# Fitting a nanobody to a bacterial Sel1 repeat protein

A surface that mixes nonpolar side chains with exposed carboxylates poses a chemical problem: a binder must shield the former from water without stranding the latter. The target here, a bacterial Sel1 repeat family protein, presented such a surface along its helices and adjoining loops.

Target sequence: MLFELGMTYATGRDVPADLVSAHKWFNLAAMKGNRDAVRYRKEISEEMTSADIAEAQRAAREWLTMQ

Starting nanobody sequence: QVQLVESGGSLVQPGGSLRLSCAASGRTLSNDNIGWFRQAPGKEREFVAAINSDGGNKNYADSAKGRFTLSRDNTKNTVYLQMNSLKPDDTAVYYCAAANGLVITRRPERYDYWGQGTQVTVSS

A model of the two together, with the target as the first chain:
């Protein structure tokens, strides 16, 4: 679920591409041990600004506090 | 061995249209992001447009927006760049390039395979 959300936003399949959202979901999937999410998070980070990465990290923390 | 071959470049009048093709052999493009770049004499190679592997995500340089359209036909292992409303400033050698990655990129150093280029000339 989390990893597939990351893939959906990274590729723009079914939704407009959004790397901030993709990074968020890959962060959360990586925390649950998904190794592909670690690799894809690194890959998309190379196309993101530091501000975008910070926002993705903030959004991931916010999601975790709502669980 | 991987080869990318561009075709469709020619001489056109301002306001004209061309369709460029990027065809691959030795590699199936359906898993690749394809970028188009151009280089005019005395200038650095610049990004024109890119399309991701399934065609769902496309990115255009500001100079191309509204005039150029990407498409791909994976049954023919080919990506197309439709160029409309051509201007003299579009005169350049156009290159296609392929990258294996999750997301499209404007950075030429991220592309692993390059074609030899096709000349587009827009007469003033």
């Amino acid at each position: 679920m989390l990893f597939e959300l990351g893939m959906t936003y990274a590729t723009g399949r079914d939704v407009p591409a959004d790397l901030v959202s993709a990074h968020k979901w890959f962060n959360l999937a990586a925390m649950k041990g998904n190794r592909d999410a670690v690799r894809y998070r690194k890959e998309i980070s190379e196309e993101m600004t530091s501000a975008d990465i910070a926002e993705a990290q903030r959004a991931a923390r916010e999601w975790l506090t709502m669980q | 061995q991987v080869q990318l071959v561009e075709s469709g470049g020619s001489l056109v009048q301002p306001g004209g249209s061309l369709r460029l093709s990027c065809a691959a052999s030795g590699r199936t493009l359906s898993n690749d992001n394809i970028g188009w770049f151009r280089q005019a004499p005395g200038k650095e190679r610049e990004f024109v447009a890119a399309i991701n592997s399934d065609g769902g995500n496309k990115n255009y340089a500001d100079s191309a927006k509204g005039r150029f359209t990407l498409s791909r036909d994976n049954t023919k292992n080919t990506v197309y760049l439709q160029m409309n409303s051509l201007k003299p400033d579009d005169t350049a050698v156009y290159y296609c390039a392929a990258a294996n990655g999750l997301v499209i990129t404007r950075r030429p150093e991220r592309y692993d395979y390059w074609g030899q280029g096709t000349q587009v000339t827009v007469s003033s």

All structures and binding changes described here were predicted by computation, not observed in experiments. Each variant was made from, and compared with, the best design so far, called the parent. Residues are numbered sequentially along each chain, not by an antibody scheme.

## Leu102Tyr and Thr105Ile

Leu102Tyr and Thr105Ile, in the nanobody's CDR3 loop, were predicted to weaken binding. They added an aromatic ring and removed threonine's hydroxyl, but neither the starting design nor this variant could be placed reliably on the target, so contacts offered no explanation.

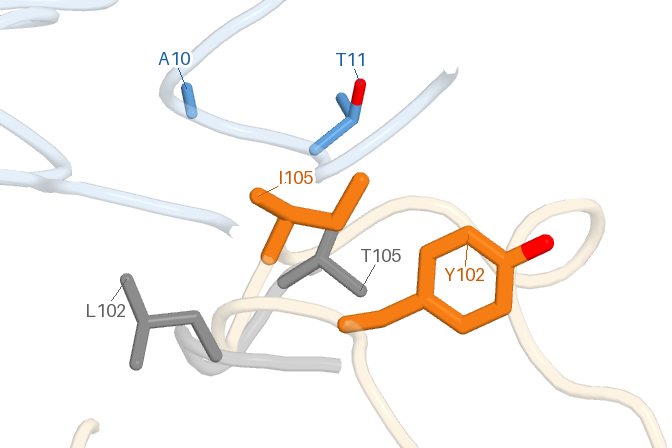
Leu102Tyr and Thr105Ile near target Ala10 and Thr11, with the old binder overlaid on the new pose, old side chains in gray, new ones in orange and target residues in blue. Each close-up shows one of several predicted models, with close polar atoms joined by dashes; a bond that most other predictions lack is treated as absent in the text.

## Leu102Asn, Thr105Arg and Arg110Lys

Predicted affinity fell with Leu102Asn, Thr105Arg and Arg110Lys. This more polar CDR3 also lacked a dependable binding mode, leaving the cause unclear. The starting design remained the parent.

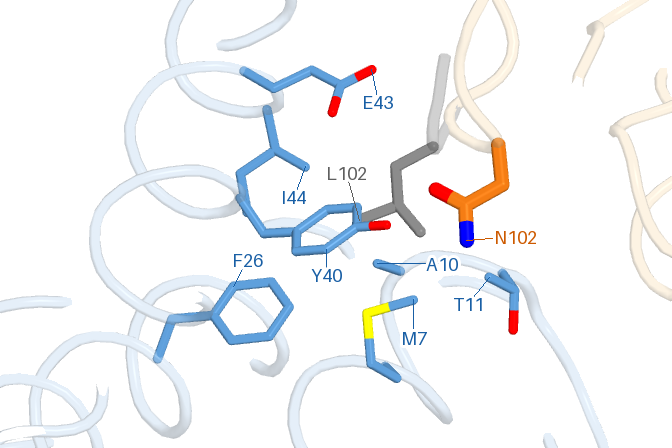
Leu102Asn with target Met7, Phe26, Tyr40 and Glu43.

## Gly101Arg and Arg110Lys

Gly101Arg with Arg110Lys was predicted to strengthen binding greatly, and a well-defined complex emerged. In CDR3, Arg101 lay against target Glu43 and formed salt bridges with Glu46 and Glu47, while Lys110 paired with Glu46.

Placing a long cation where glycine had offered no side chain plausibly anchored the loop on this acidic helix, although neither mutation was tested alone. This variant became the parent.

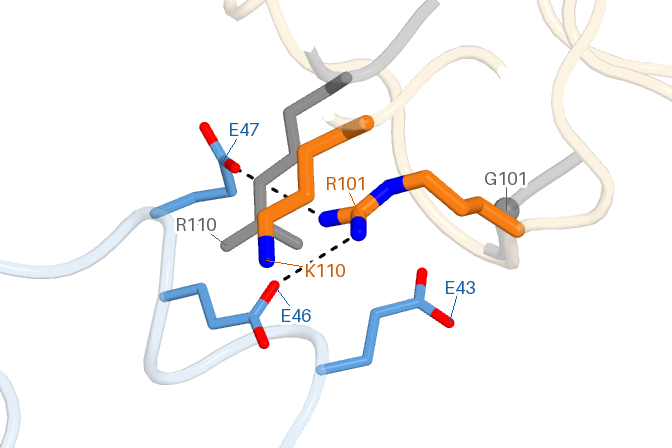
Gly101Arg and Arg110Lys with target Glu43, Glu46 and Glu47.

## Leu102Tyr and Val103Arg

Leu102Tyr and Val103Arg were computed to be strongly unfavorable. In the parent, Leu102 nestled among target Met7, Ala10, Thr11, Phe26 and Tyr40, and Val103 touched Ala10, Glu43 and Ile44. Both hydrogen-bonded to Glu43 through their backbones.

The variant had no reliable pose. Larger, more polar side chains probably suited this mostly nonpolar patch poorly, even with glutamates nearby.

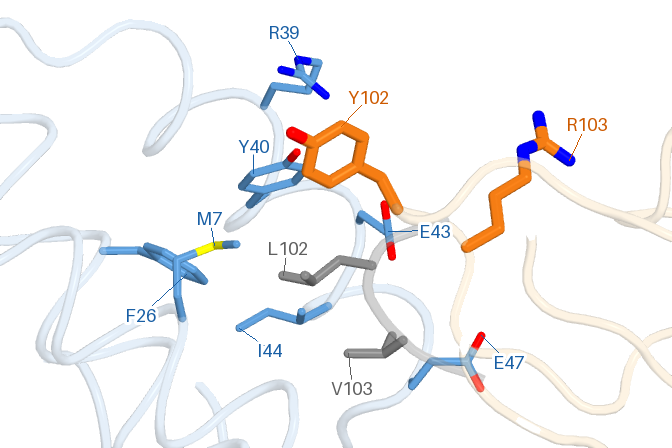
Leu102Tyr and Val103Arg, overlaid on the parent's pose, with target Phe26, Tyr40, Glu43 and Ile44.

## Arg101Lys and Val103Asn

Combining Arg101Lys with Val103Asn was predicted to destabilize the complex severely, and the binding mode became uncertain. Lysine kept the charge but lacked arginine's broad guanidinium for engaging the target's glutamates. Asparagine put an amide where valine had met target Ala10 and Ile44. Either could have been responsible.

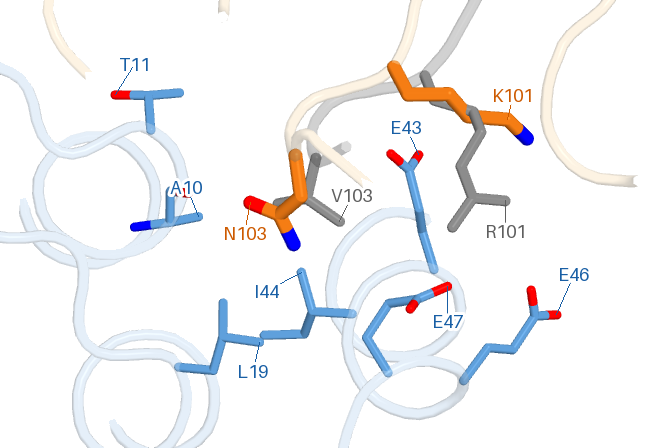
Arg101Lys and Val103Asn with target Ala10, Ile44, Glu46 and Glu47.

## Ile104Pro

Predicted affinity rose with Ile104Pro. This CDR3 position only grazed target Glu47, before and after. Elsewhere, Asn57 in CDR2 gained a hydrogen bond to the backbone of target Ala10, a backbone-to-backbone bond with Thr11 and contact with Ala17, while the nanobody's Arg107 lost its salt bridge to Glu47.

Proline restricts backbone rotation, so it may have held CDR3 in a shape that let CDR2 settle against the target. The mutation was carried forward.

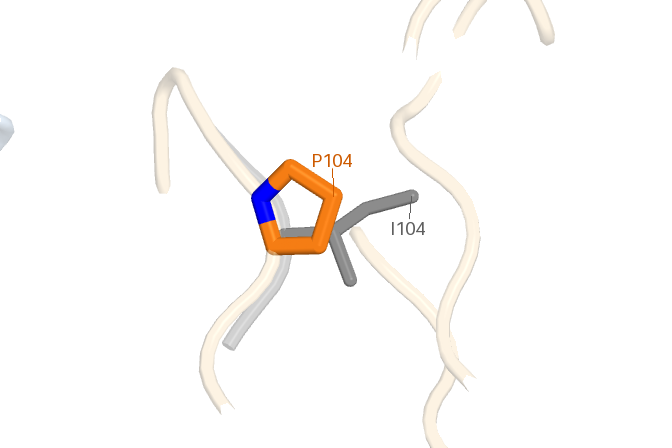
Ile104Pro, with no target residue close enough to be drawn.

## Arg101Pro, Val103Ile and Arg107Ile

Arg101Pro, Val103Ile and Arg107Ile together were predicted to weaken binding sharply. Pro101 made no lasting contact, forfeiting the salt bridges to target Glu46 and Glu47. Position 103 traded target Ala10, Ile44 and its backbone bond to Glu43 for Leu19, and position 107 left Glu46 for Tyr40 and Ile44.

The nanobody's Asp54 also lost its salt bridge to target Arg13. New nonpolar contacts apparently could not replace the charge pairing.

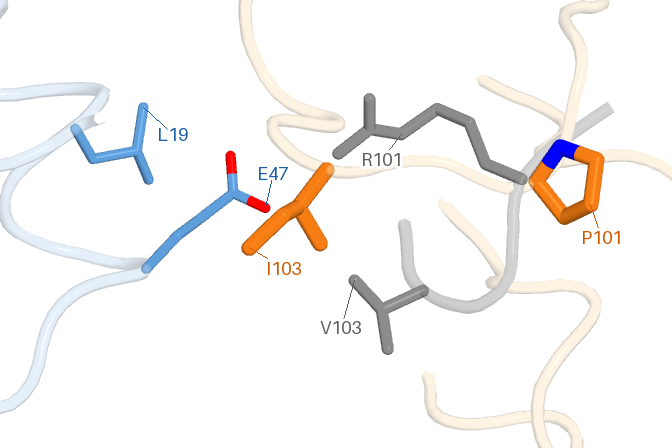
Arg101Pro and Val103Ile, with the old binder overlaid on the new pose, near target Leu19 and Glu47.

## Asn57Tyr

Asn57Tyr in CDR2 was computed to be unfavorable. Tyrosine kept contact with target Ala17 and reached Leu19, but gave up the hydrogen bonds to Ala10 and Thr11. The nanobody's Leu102 also lost touch with Thr11. The added nonpolar contact seemingly did not repay the lost bonds to the target's backbone.

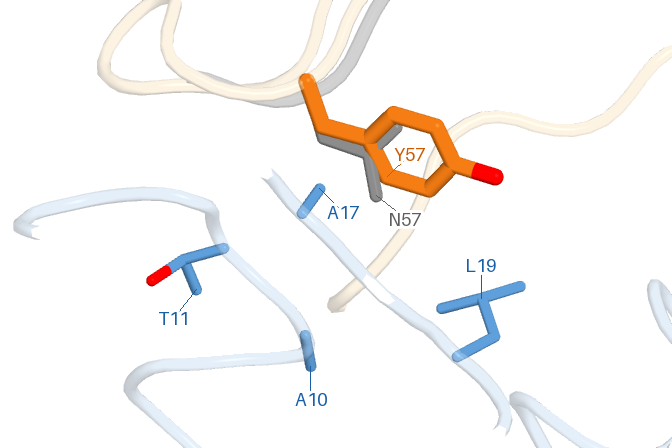
Asn57Tyr with target Ala10, Thr11, Ala17 and Leu19.

## Asn33Val, Asp54Asn and Asn57His

Asn33Val, Asp54Asn and Asn57His were predicted to stabilize the complex. Position 33, in CDR1, made no sustained contact in either form. In CDR2, Asn54 merely brushed target Thr11 and Arg13, losing aspartate's salt bridge. His57 lost the Thr11 contacts but kept the hydrogen bond to Ala10 while resting against Ala17 and Leu19.

Histidine may have combined tyrosine's reach with asparagine's hydrogen bonding, though its contribution was not isolated. All three mutations entered the parent.

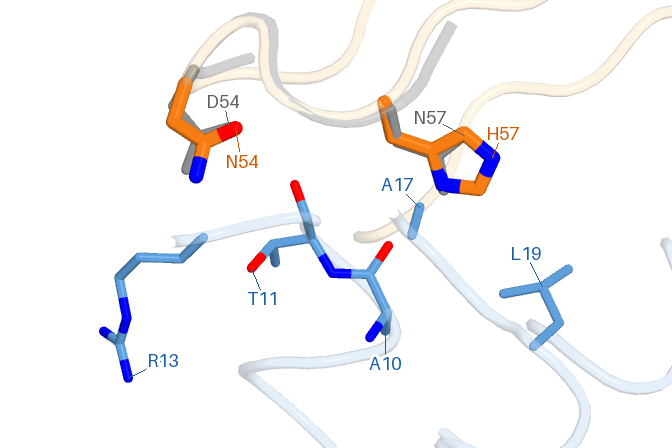
Asp54Asn and Asn57His with target Ala10, Arg13, Ala17 and Leu19.

## Gly56Lys and Thr105Ile

With Gly56Lys and Thr105Ile, predicted affinity fell steeply. Gly56 in CDR2 had skimmed target Thr11, Gly12 and Ala17, whereas lysine found no stable partner. Ile105 still touched target Glu47 but could not supply threonine's hydrogen bond.

The pose shifted: the nanobody's Asn52 lost its bond to target Thr11, and His57 moved from Ala10 and Ala17 to Glu4 and Met7. Crowding at position 56 or the missing hydroxyl could have driven this.

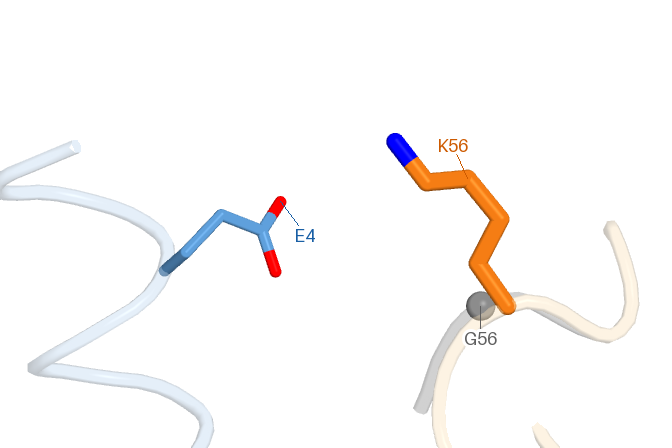
Gly56Lys, with the old binder overlaid on the new pose, and target Glu4.

## Gly56Phe, Arg101Tyr and Leu102Ile

Gly56Phe, Arg101Tyr and Leu102Ile were computed to be highly unfavorable. Phe56 leaned on target Gly12. Tyr101 hydrogen-bonded to Glu46 and the Glu43 backbone, but the parent's salt bridges to Glu43 and Glu47 vanished. Ile102 gained target Ile44 while losing Ala10 and Thr11. Neutral hydrogen bonds were probably a poor substitute for charge, though the other mutations may have contributed.

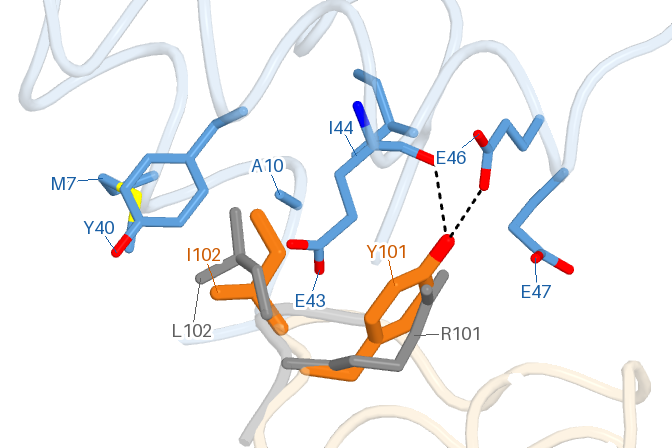
Arg101Tyr and Leu102Ile with target Met7, Tyr40, Glu43, Glu46 and Glu47.

## Arg101His, Val103Ile and Thr105Ser

The set Arg101His, Val103Ile and Thr105Ser was predicted to weaken binding. His101, shorter and mostly neutral, stayed against target Glu43 without forming salt bridges. Ile103 added contacts with Leu19 and Glu47, and Ser105 preserved the hydrogen bond to Glu47. The lost charge therefore seemed the likeliest cost.

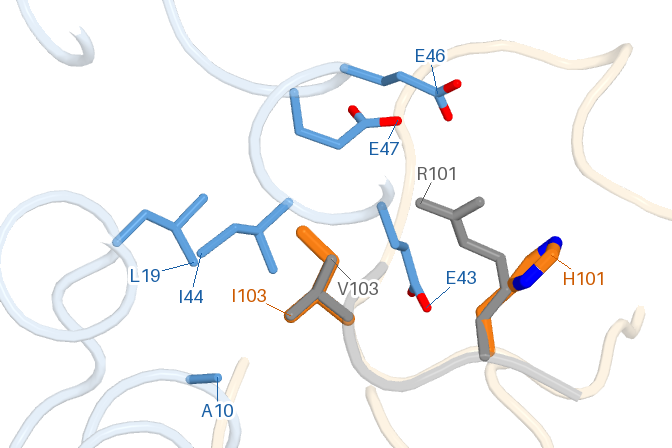
Arg101His and Val103Ile with target Leu19, Glu43, Ile44 and Glu47.

## Leu102Phe, Thr105Gly and Arg107His

A large fall in predicted affinity followed Leu102Phe, Thr105Gly and Arg107His. Phe102 kept leucine's contacts and added target Ile44. However, Gly105 lost the hydrogen bond to Glu47, His107 lost the salt bridge to Glu46, and the unchanged Arg101 disengaged from Glu47. The weakened grip on the acidic helix may have mattered more than the extra packing.

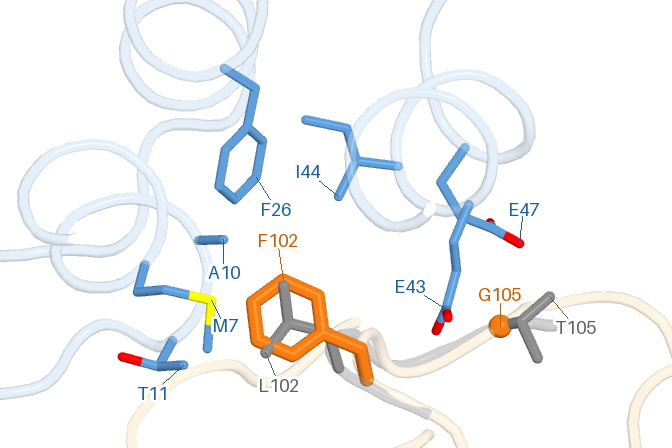
Leu102Phe and Thr105Gly with target Met7, Phe26, Ile44 and Glu47.

## Leu102Tyr

Leu102Tyr alone was predicted to destabilize the complex markedly. Tyrosine gained a hydrogen bond to target Tyr40 but lost Ala10, Thr11 and Phe26, and the neighboring Arg101 lost its salt bridge to Glu43. A rigid, hydroxyl-tipped ring apparently could not sit where leucine had.

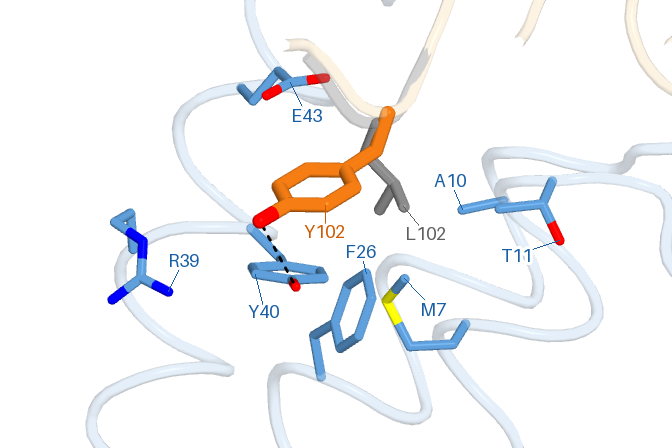
Leu102Tyr with target Ala10, Thr11, Phe26, Tyr40 and Glu43.

## Arg101Ser, Leu102Ile and Val103Glu

Arg101Ser, Leu102Ile and Val103Glu were predicted to weaken binding drastically, and no trustworthy pose remained. They removed a cation, reshaped the leucine and put a carboxylate near target Glu43 and Ile44. Charge repulsion and the cost of burying an acid were plausible causes.

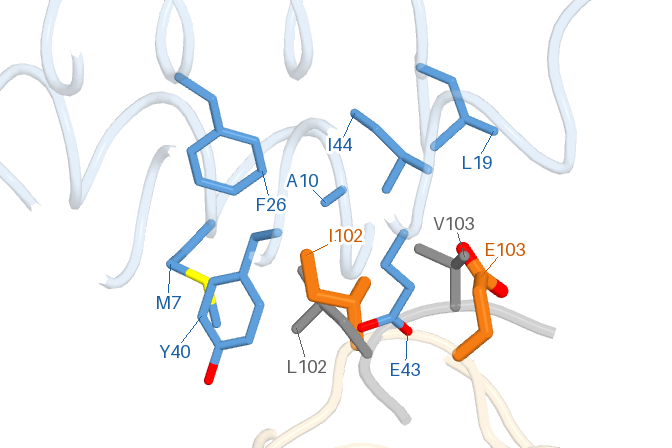
Leu102Ile and Val103Glu with target Ala10, Phe26, Glu43 and Ile44.

## Asn54Asp, His57Asn and Leu102Ile

Predicted affinity declined with Asn54Asp, His57Asn and Leu102Ile. Asp54 restored the salt bridge to target Arg13. Asn57 kept the bond to Ala10 but lost Leu19, and Ile102, branched closer to its backbone, lost Ala10 and Thr11. The recovered ion pair apparently did not offset the reduced packing.

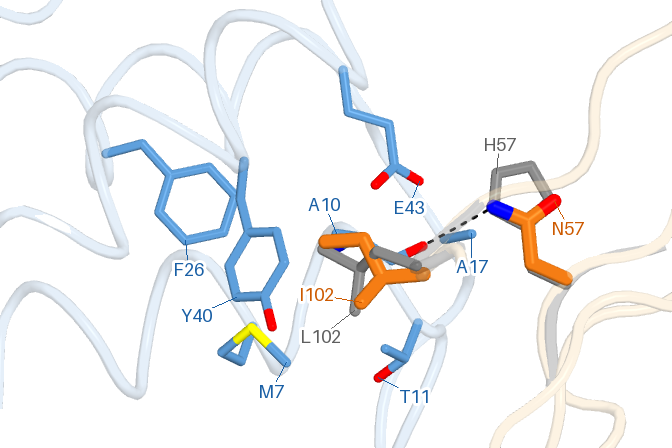
His57Asn and Leu102Ile with target Ala10, Thr11, Ala17 and Phe26.

## What this target wants from a binder

The best design carried Asn33Val, Asp54Asn, Asn57His, Gly101Arg, Ile104Pro and Arg110Lys. It had a confidently modelled interface and far higher predicted affinity than the start.

Final nanobody sequence: QVQLVESGGSLVQPGGSLRLSCAASGRTLSNDVIGWFRQAPGKEREFVAAINSNGGHKNYADSAKGRFTLSRDNTKNTVYLQMNSLKPDDTAVYYCAAANRLVPTRRPEKYDYWGQGTQVTVSS

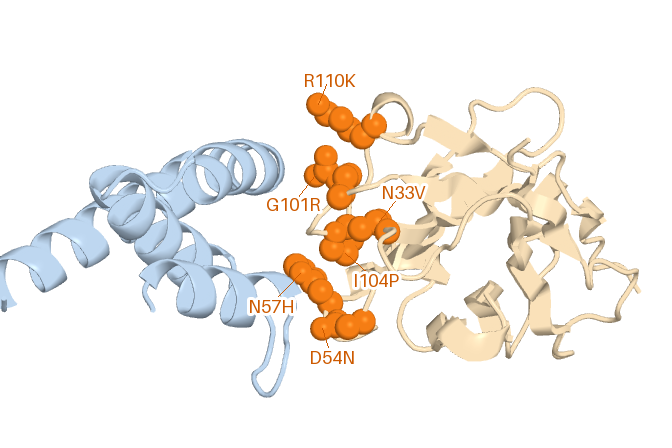
The final complex, with the target in pale blue, the nanobody in pale orange and side chains that differ from the start as orange spheres.

The predictions favored a CDR3 with an aliphatic center and cations around it. Leu102 and Val103 covered the nonpolar patch of target Met7, Ala10, Phe26, Tyr40 and Ile44 while their backbones bonded to Glu43. Arg101 paired with target Glu43 and Glu47, Arg107 and Lys110 paired with Glu46, and the Thr105 hydroxyl bonded to Glu47. Proline at 104 probably helped through loop shape.

In CDR2, the predictions favored side chains that hydrogen-bond to the target's backbone: Asn52 to Thr11, and His57 to Ala10, with its ring also reaching Ala17 and Leu19.

Tyrosine at nanobody position 57 or 102 was disfavored on its own. From combined mutations, and so less certainly, the predictions also argued against replacing Arg101 or Arg107, placing polar or charged groups at 103, enlarging Gly56 or removing the hydroxyl at 105.